Q: The site centres on a loop phenylalanine, flanked by valine and proline, in a VapC45 PIN like domain-containing protein from Actinomycetota.

The target sequence is: MIFVDASVPRSVAAEIKKARSKTVWIGDVFPLDTKDTVWLAEAGRQGWLVITRDKKIRKRPGERRVITESGAGCFVLVYREDLKKSEIAEMILSFLEEMESLFERTPRPFIYTVTKNGDFKQYRL

The starting binder, a nanobody, is: QVQLVESGGGLVQAGGSLRLSCAASGSDEKILRSGWYRQAPGKQRELVAAIYLGGRIRYADSVKGRFTLSRDNAKNTVYLQMNSLKPEDTAVYYCNVFLFEDYWGQGTQVTVSS

Co-folded model of the target and the binder:
Amino acid sequence: MIFVDASVPRSVAAEIKKARSKTVWIGDVFPLDTKDTVWLAEAGRQGWLVITRDKKIRKRPGERRVITESGAGCFVLVYREDLKKSEIAEMILSFLEEMESLFERTPRPFIYTVTKNGDFKQYRL
Amino acid sequence: QVQLVESGGGLVQAGGSLRLSCAASGSDEKILRSGWYRQAPGKQRELVAAIYLGGRIRYADSVKGRFTLSRDNAKNTVYLQMNSLKPEDTAVYYCNVFLFEDYWGQGTQVTVSS
Repeated sequence: MIFVDASVPRSVAAEIKKARSKTVWIGDVFPLDTKDTVWLAEAGRQGWLVITRDKKIRKRPGERRVITESGAGCFVLVYREDLKKSEIAEMILSFLEEMESLFERTPRPFIYTVTKNGDFKQYRL
Repeated sequence: QVQLVESGGGLVQAGGSLRLSCAASGSDEKILRSGWYRQAPGKQRELVAAIYLGGRIRYADSVKGRFTLSRDNAKNTVYLQMNSLKPEDTAVYYCNVFLFEDYWGQGTQVTVSS
């Protein structure tokens, strides 16, 4: 299952769902006031492929610890400009097969960053 | 394909109680969110109560303290206990479940007379 957090627009998750039917946006399955530590813990327990724009989950001690303890696998999108929703969706769809391959091959927990150019870097936990 | 069977609607006097049931079938996958919406004539459909993944429950402000949502996972059934009913609770009540898509019951009429 692909899980898309609130930092990515719901309409982008809907585009991903056309390519991968088992895709959810956070608001479909959690109240939108749900703390990151709560849904990250569930993502790790369930083995979800997490897609987010929230770079700070790598550094916040509570979120970092939950990722480590629950065994979450996260892909963090890294870009500077204000991309249109269609451009965000195109970026994710362009690299989705590589995300899925890395998710299968990389022992959890992990965090990868993904750039617009398709550069994947594993963040040391 | 998820199928929903609703029951428990009807006519009741103000101050009375009703219990709605919604049984889900047709999928081996775990339901990710379930609950109830309602629609009164001339109004938009509104959330009444939902149980989310991880067990958190949300209620509309207008029903807090009067309505209770519960779930029986063994039967794939959600219940809405409606107490202290008011005429403004009169609506068609729809069961809703989410499993990668939204599924809707056919609706059950609840009518609260003054």

How do they meet?

A: All structures and outcomes here are computed predictions about the interface, not measurements. Numbering is sequential along each chain, with no antibody scheme.

In the binder's CDR2, Tyr52 covers target Val29, Phe30 and Pro31. Binder Leu53 makes a backbone hydrogen bond with target Val29 and touches target Phe30, Glu42 and Trp48. Binder Arg56 and Arg58 form salt bridges with target Asp33, and Arg56 hydrogen-bonds to target Thr34.

In CDR1, Glu29 pairs with target Lys22, Leu32 touches target Val29, and Arg33 hydrogen-bonds to the backbone of target Asp28. In CDR3, Phe98 lies against target Val24, Asp28 and Val29, and Phe100 against target Met1, Lys22 and Val24.

Q: Taking that as the baseline, where does the Arg33→Glu/Phe100→Leu mutant stand?

A: Far behind in predicted binding, with no reliable pose. Glutamate would put a negative charge near target Asp28, and leucine would offer less surface to target Met1, Lys22 and Val24. Either could be responsible.

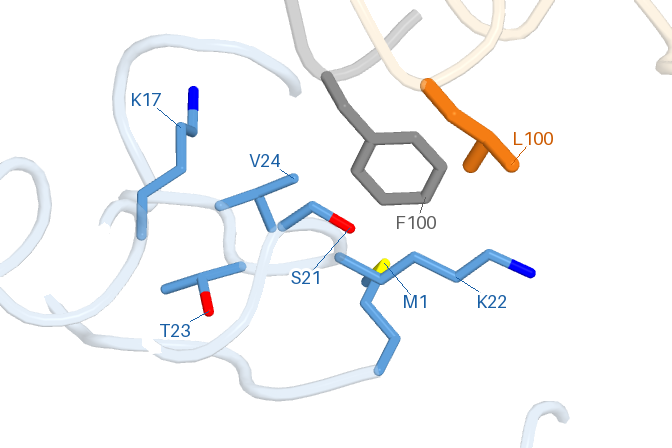
Phe100→Leu is laid onto the earlier pose near target Met1, Lys22 and Val24, with the old side chain gray, the new orange and the target blue. Only one of the repeated predictions is pictured each time, with dashes for its possible hydrogen bonds; a bond that most other predictions lack is treated as absent in the text.

Q: Does Arg33→Phe/Phe98→Tyr favour binding or disfavour it?

A: The prediction disfavours it. Binder Tyr98 gains a hydrogen bond to target Lys17, but binder Phe33 cannot donate arginine's hydrogen bond and only grazes target Asp28. Binder Arg56 also loses its links to target Asp33 and Thr34.

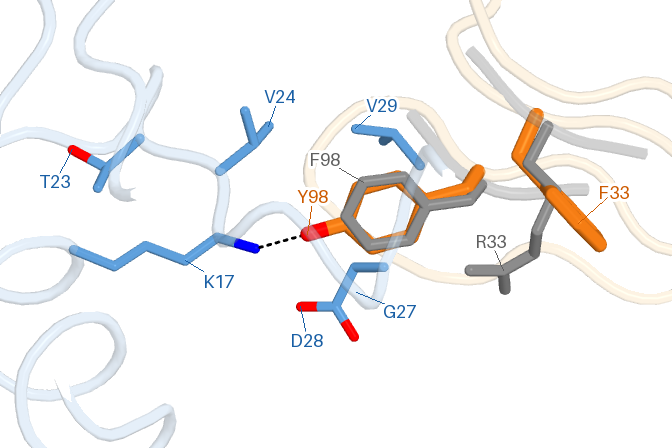
Arg33→Phe/Phe98→Tyr is shown with target Lys17, Asp28 and Val29.

Q: Should Gly54→Leu bind worse than the baseline?

A: No, it is predicted to bind better and becomes the baseline. Glycine at this CDR2 position makes no lasting contact, whereas leucine reaches target Phe30 and Glu42, taking over both contacts from binder Leu53. It probably covers the hydrophobic ring more effectively.

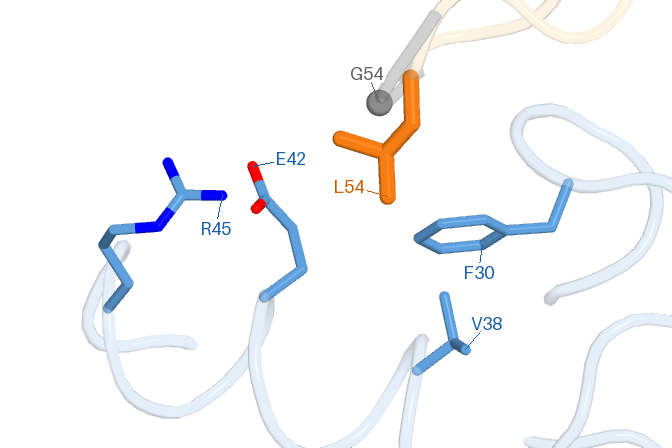
Gly54→Leu is shown with target Phe30, Val38 and Glu42.

Q: Where does Leu54→Ile/Phe98→Arg stand?

A: Behind, as modelled. Binder Ile54 keeps target Phe30 but trades target Glu42 for Val38, while binder Arg98 only brushes the patch the ring covered. Binder Leu53 also loses its backbone bond. A flexible, charged side chain may suit the target's valines poorly, though neither swap is isolated.

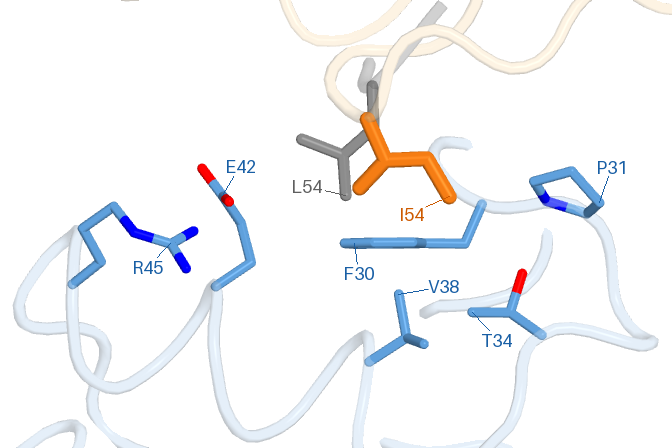
Leu54→Ile is shown with target Phe30, Val38 and Glu42.

Q: Is binding favoured by Arg56→Gly/Phe98→His?

A: No, predicted binding falls. Glycine gives up target Pro31, Asp33 and Thr34, and the smaller, more polar histidine retains only target Asp28. Binder Arg33 also shifts its hydrogen bond to target Gly27 and approaches target Arg10, where like charges may repel.

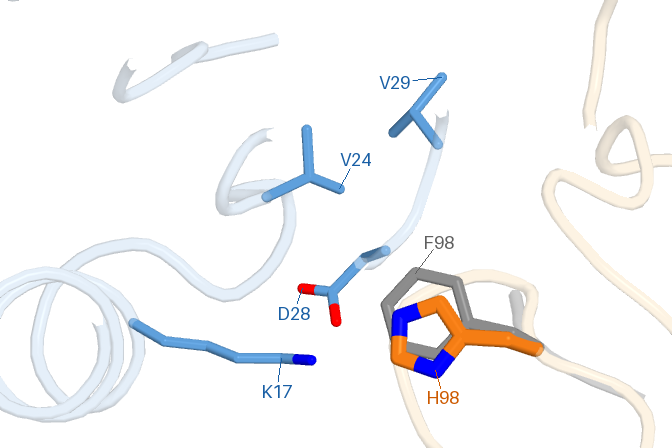
Phe98→His is shown with target Val24, Asp28 and Val29.

Q: Would Leu32→Lys/Leu99→Ile be expected to bind worse?

A: No, it is expected to bind better, and both swaps join the baseline. Binder Lys32 still touches target Val29, presumably through its hydrocarbon stem. Ile99, in CDR3, grazes target Val24 where leucine had no stable contact, and binder Leu53 regains target Phe30. These small changes do not clearly explain the gain.

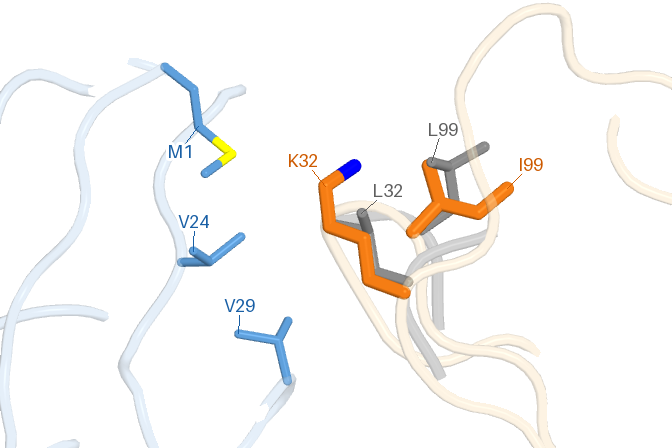
Leu32→Lys/Leu99→Ile is shown with target Met1, Val24 and Val29.

Q: How does Tyr52→Leu compare with that baseline?

A: It is predicted to fall far behind. Leucine touches the same target Val29, Phe30 and Pro31, but binder Arg56 loses its salt bridge and hydrogen bond. This lone swap suggests that shape matters: aromatic rings often stack well on proline, and leucine has no flat face to offer.

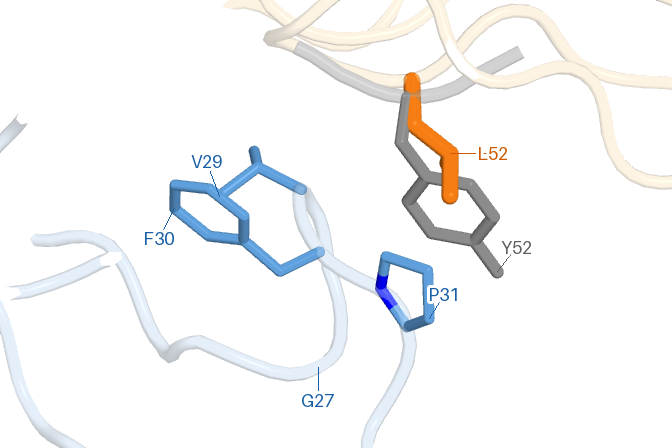
Tyr52→Leu is shown with target Val29, Phe30 and Pro31.

Q: Does Leu54→Gln/Phe98→Asp help or hinder?

A: It greatly hinders predicted binding, and no dependable pose emerges. Both swaps replace hydrophobic contacts with polar groups, and the aspartate would sit near target Asp28. Lost packing and repulsion are plausible causes.

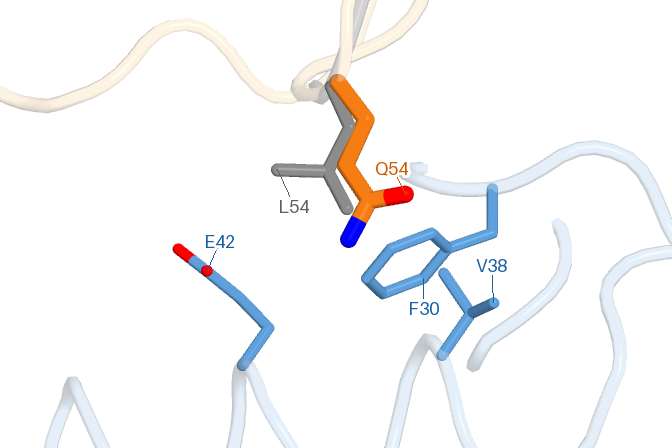
Leu54→Gln is laid onto the earlier pose near target Phe30, Val38 and Glu42.

Q: Should the Leu54→Tyr/Ile99→Phe mutant bind worse?

A: Yes, far worse by prediction. Binder Tyr54 keeps leucine's partners and even hydrogen-bonds to target Glu42. However, binder Phe99 loses the light touch on target Val24, binder Leu53 leaves target Phe30, and binder Arg56 releases target Thr34. The bulkier rings may disturb how the loops sit.

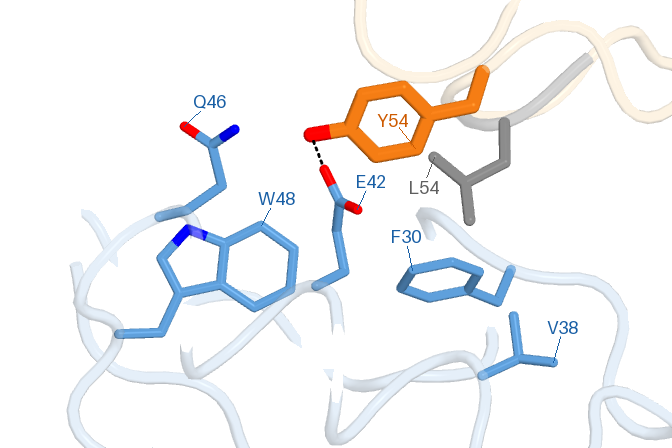
Leu54→Tyr is shown with target Phe30, Glu42 and Trp48.

Q: Where does Tyr52→Arg/Arg56→Asp land?

A: Far behind in the modelling. Binder Arg52 keeps tyrosine's partners but lacks its ring. Binder Asp56 still touches target Pro31, yet loses the bonds to target Asp33 and Thr34 and brings negative charge to an acidic spot. Both may contribute.

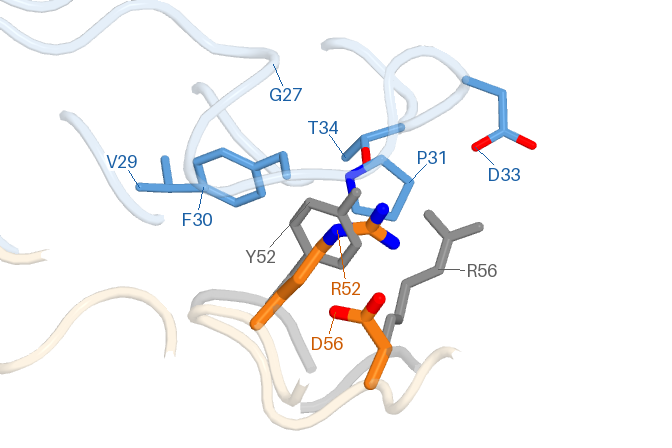
Tyr52→Arg/Arg56→Asp is shown with target Pro31, Asp33 and Thr34.

Q: Does Lys32→Trp/Tyr52→Trp favour binding or disfavour it?

A: The prediction strongly disfavours it. Binder Trp32 adds target Met1 and Trp48, and binder Trp52 keeps tyrosine's contacts, but binder Leu53 loses its backbone bond and its hold on target Val29 and Phe30. The large rings may prop the backbones apart.

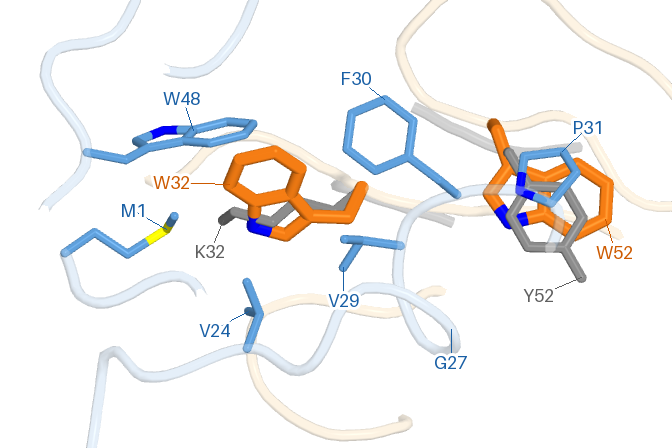
Lys32→Trp/Tyr52→Trp is shown with target Met1, Val29, Pro31 and Trp48.

Q: Is Arg33→Asn/Tyr52→Trp expected to bind worse?

A: Yes, the computed result is much worse. The shorter binder Asn33 scarcely reaches target Asp28, with which the baseline's arginine makes both a hydrogen bond and a salt bridge. Tryptophan again keeps tyrosine's partners, while binder Leu53, Arg56 and Phe98 each lose a contact. The two effects cannot be separated.

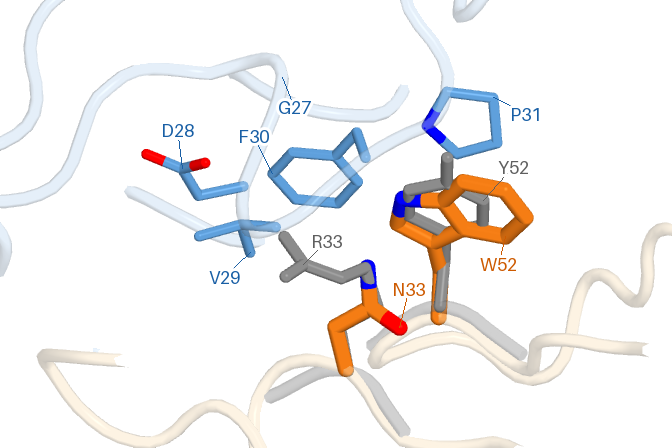
Arg33→Asn/Tyr52→Trp is shown with target Asp28, Phe30 and Pro31.

Q: Where does the Tyr52→Leu/Leu54→Lys mutant stand?

A: Far behind by prediction, without a trustworthy pose. Tyr52→Leu is already costly alone, so lysine's effect beside target Phe30 and Glu42 remains unknown.

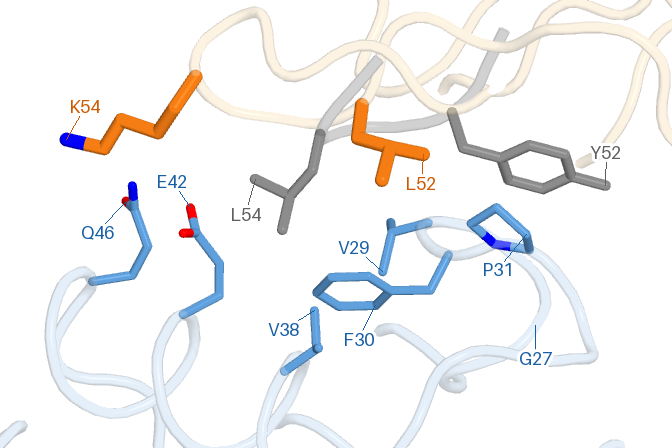
Tyr52→Leu/Leu54→Lys is shown with target Phe30, Pro31 and Glu42.

Q: Does Leu53→Ile/Arg58→Ser help or hinder?

A: Neither, it seems from the prediction, so the baseline stays. Binder Ile53 preserves leucine's packing and backbone bond, as a similar hydrophobic residue might. Serine drops the salt bridge to target Asp33, perhaps cheaply because binder Arg56 still supplies one, despite losing target Thr34.

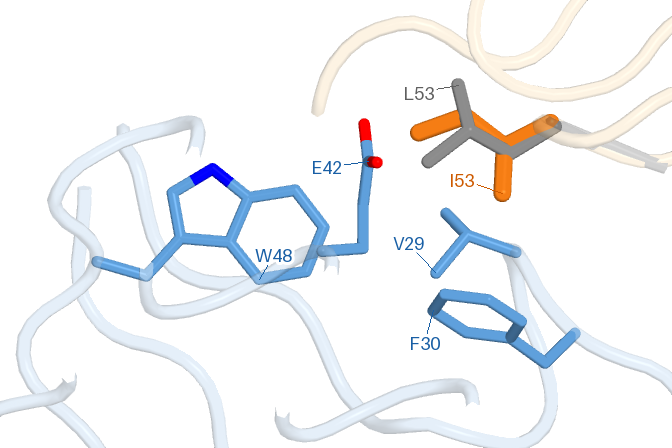
Leu53→Ile is shown with target Val29, Phe30 and Trp48.

Q: Should Gly55→Asp/Phe98→Tyr bind worse than the baseline?

A: No, predicted binding improves, and both swaps are carried forward. Binder Tyr98 gives up target Val24 but keeps target Asp28 and Val29 and hydrogen-bonds to target Lys17. Binder Lys32 picks up that valine, while binder Arg56 loses its salt bridge. Position 55, in CDR2, makes no lasting contact before or after.

The new hydrogen bond is a plausible cause, though the aspartate could act indirectly. Tyrosine's earlier setback may reflect its pairing with Arg33→Phe.

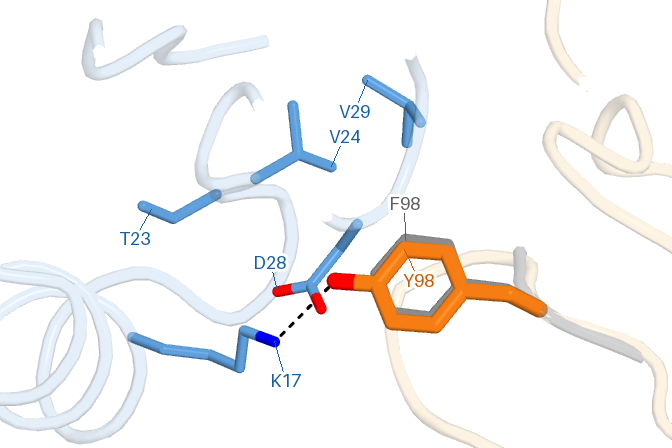
Phe98→Tyr is shown with target Lys17, Asp28 and Val29.

Q: How does Tyr98→Asn compare?

A: It trails the new baseline in predicted binding. Asparagine loses the bond to target Lys17 and only skims target Asp28 and Val29. A polar group apparently cannot replace the ring's reach and surface.

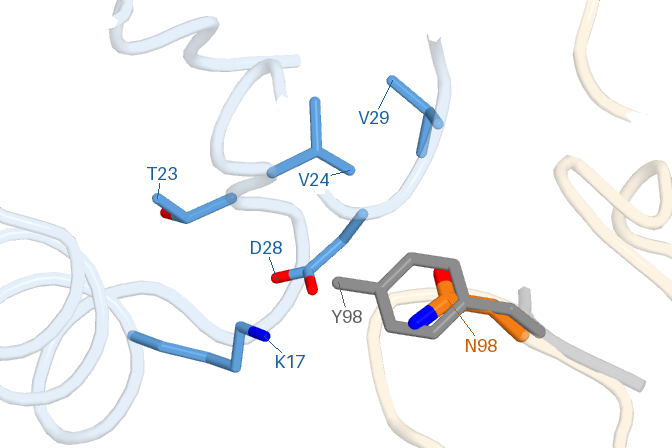
Tyr98→Asn is shown with target Lys17, Asp28 and Val29.

Q: Does Tyr52→Asn/Arg58→Lys favour binding or disfavour it?

A: It is predicted to disfavour it heavily, and the pose is uncertain. Lysine preserves the charge at a position that seems tolerant, so losing the ring over target Val29, Phe30 and Pro31 is the likelier cause, though that is not isolated.

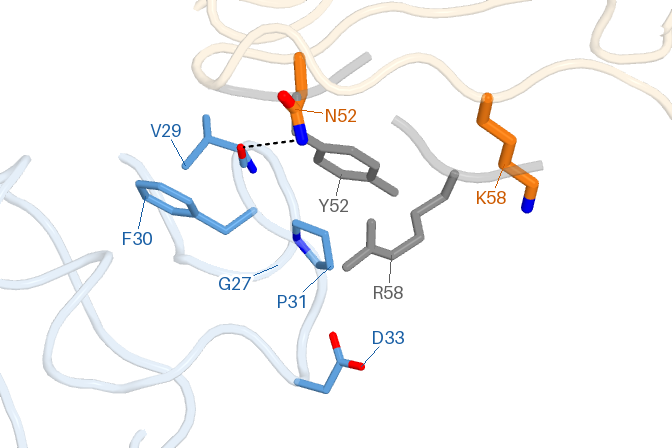
Tyr52→Asn/Arg58→Lys is shown with target Phe30, Pro31 and Asp33.

Q: Which design is best overall?

A: The one carrying Leu32→Lys/Gly54→Leu/Gly55→Asp/Phe98→Tyr/Leu99→Ile. It is predicted to bind far better than the start, with a confidently modelled interface.

Its sequence is: QVQLVESGGGLVQAGGSLRLSCAASGSDEKIKRSGWYRQAPGKQRELVAAIYLLDRIRYADSVKGRFTLSRDNAKNTVYLQMNSLKPEDTAVYYCNVYIFEDYWGQGTQVTVSS

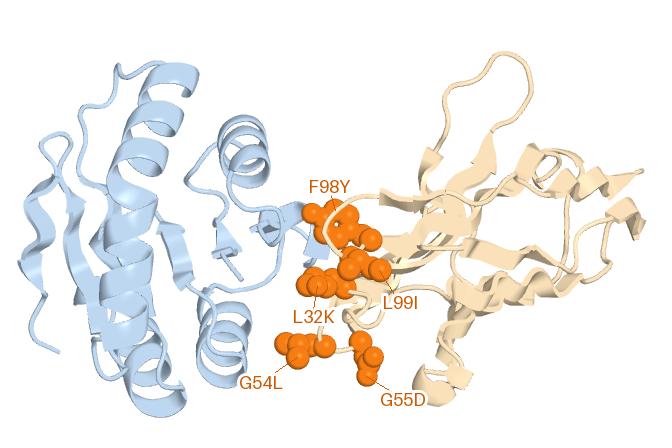
The whole final complex shows the target in pale blue, the binder in pale orange and the changed side chains as orange spheres.

Q: What does this target want from a binder?

A: The predictions favour close coverage of target Val29, Phe30 and Pro31 by CDR2: tyrosine at 52, leucine or isoleucine at 53 with its backbone bond intact, and leucine at 54. Every mutant replacing binder Tyr52 fares far worse, and Gly54→Leu is the only gain traced to a single swap.

They also favour binder Arg33 against target Asp28, and a ring at binder 98, with tyrosine able to reach target Lys17. Binder Phe100 and Lys32 cover target Met1 and Val24, while binder Glu29 pairs with target Lys22. One salt bridge to target Asp33, from binder Arg56 or Arg58, appears sufficient.

They argue against short or charged side chains at binder 98, acids facing target Asp28 or Asp33, and extra bulk that unseats binder Leu53, although most of these warnings rest on paired swaps.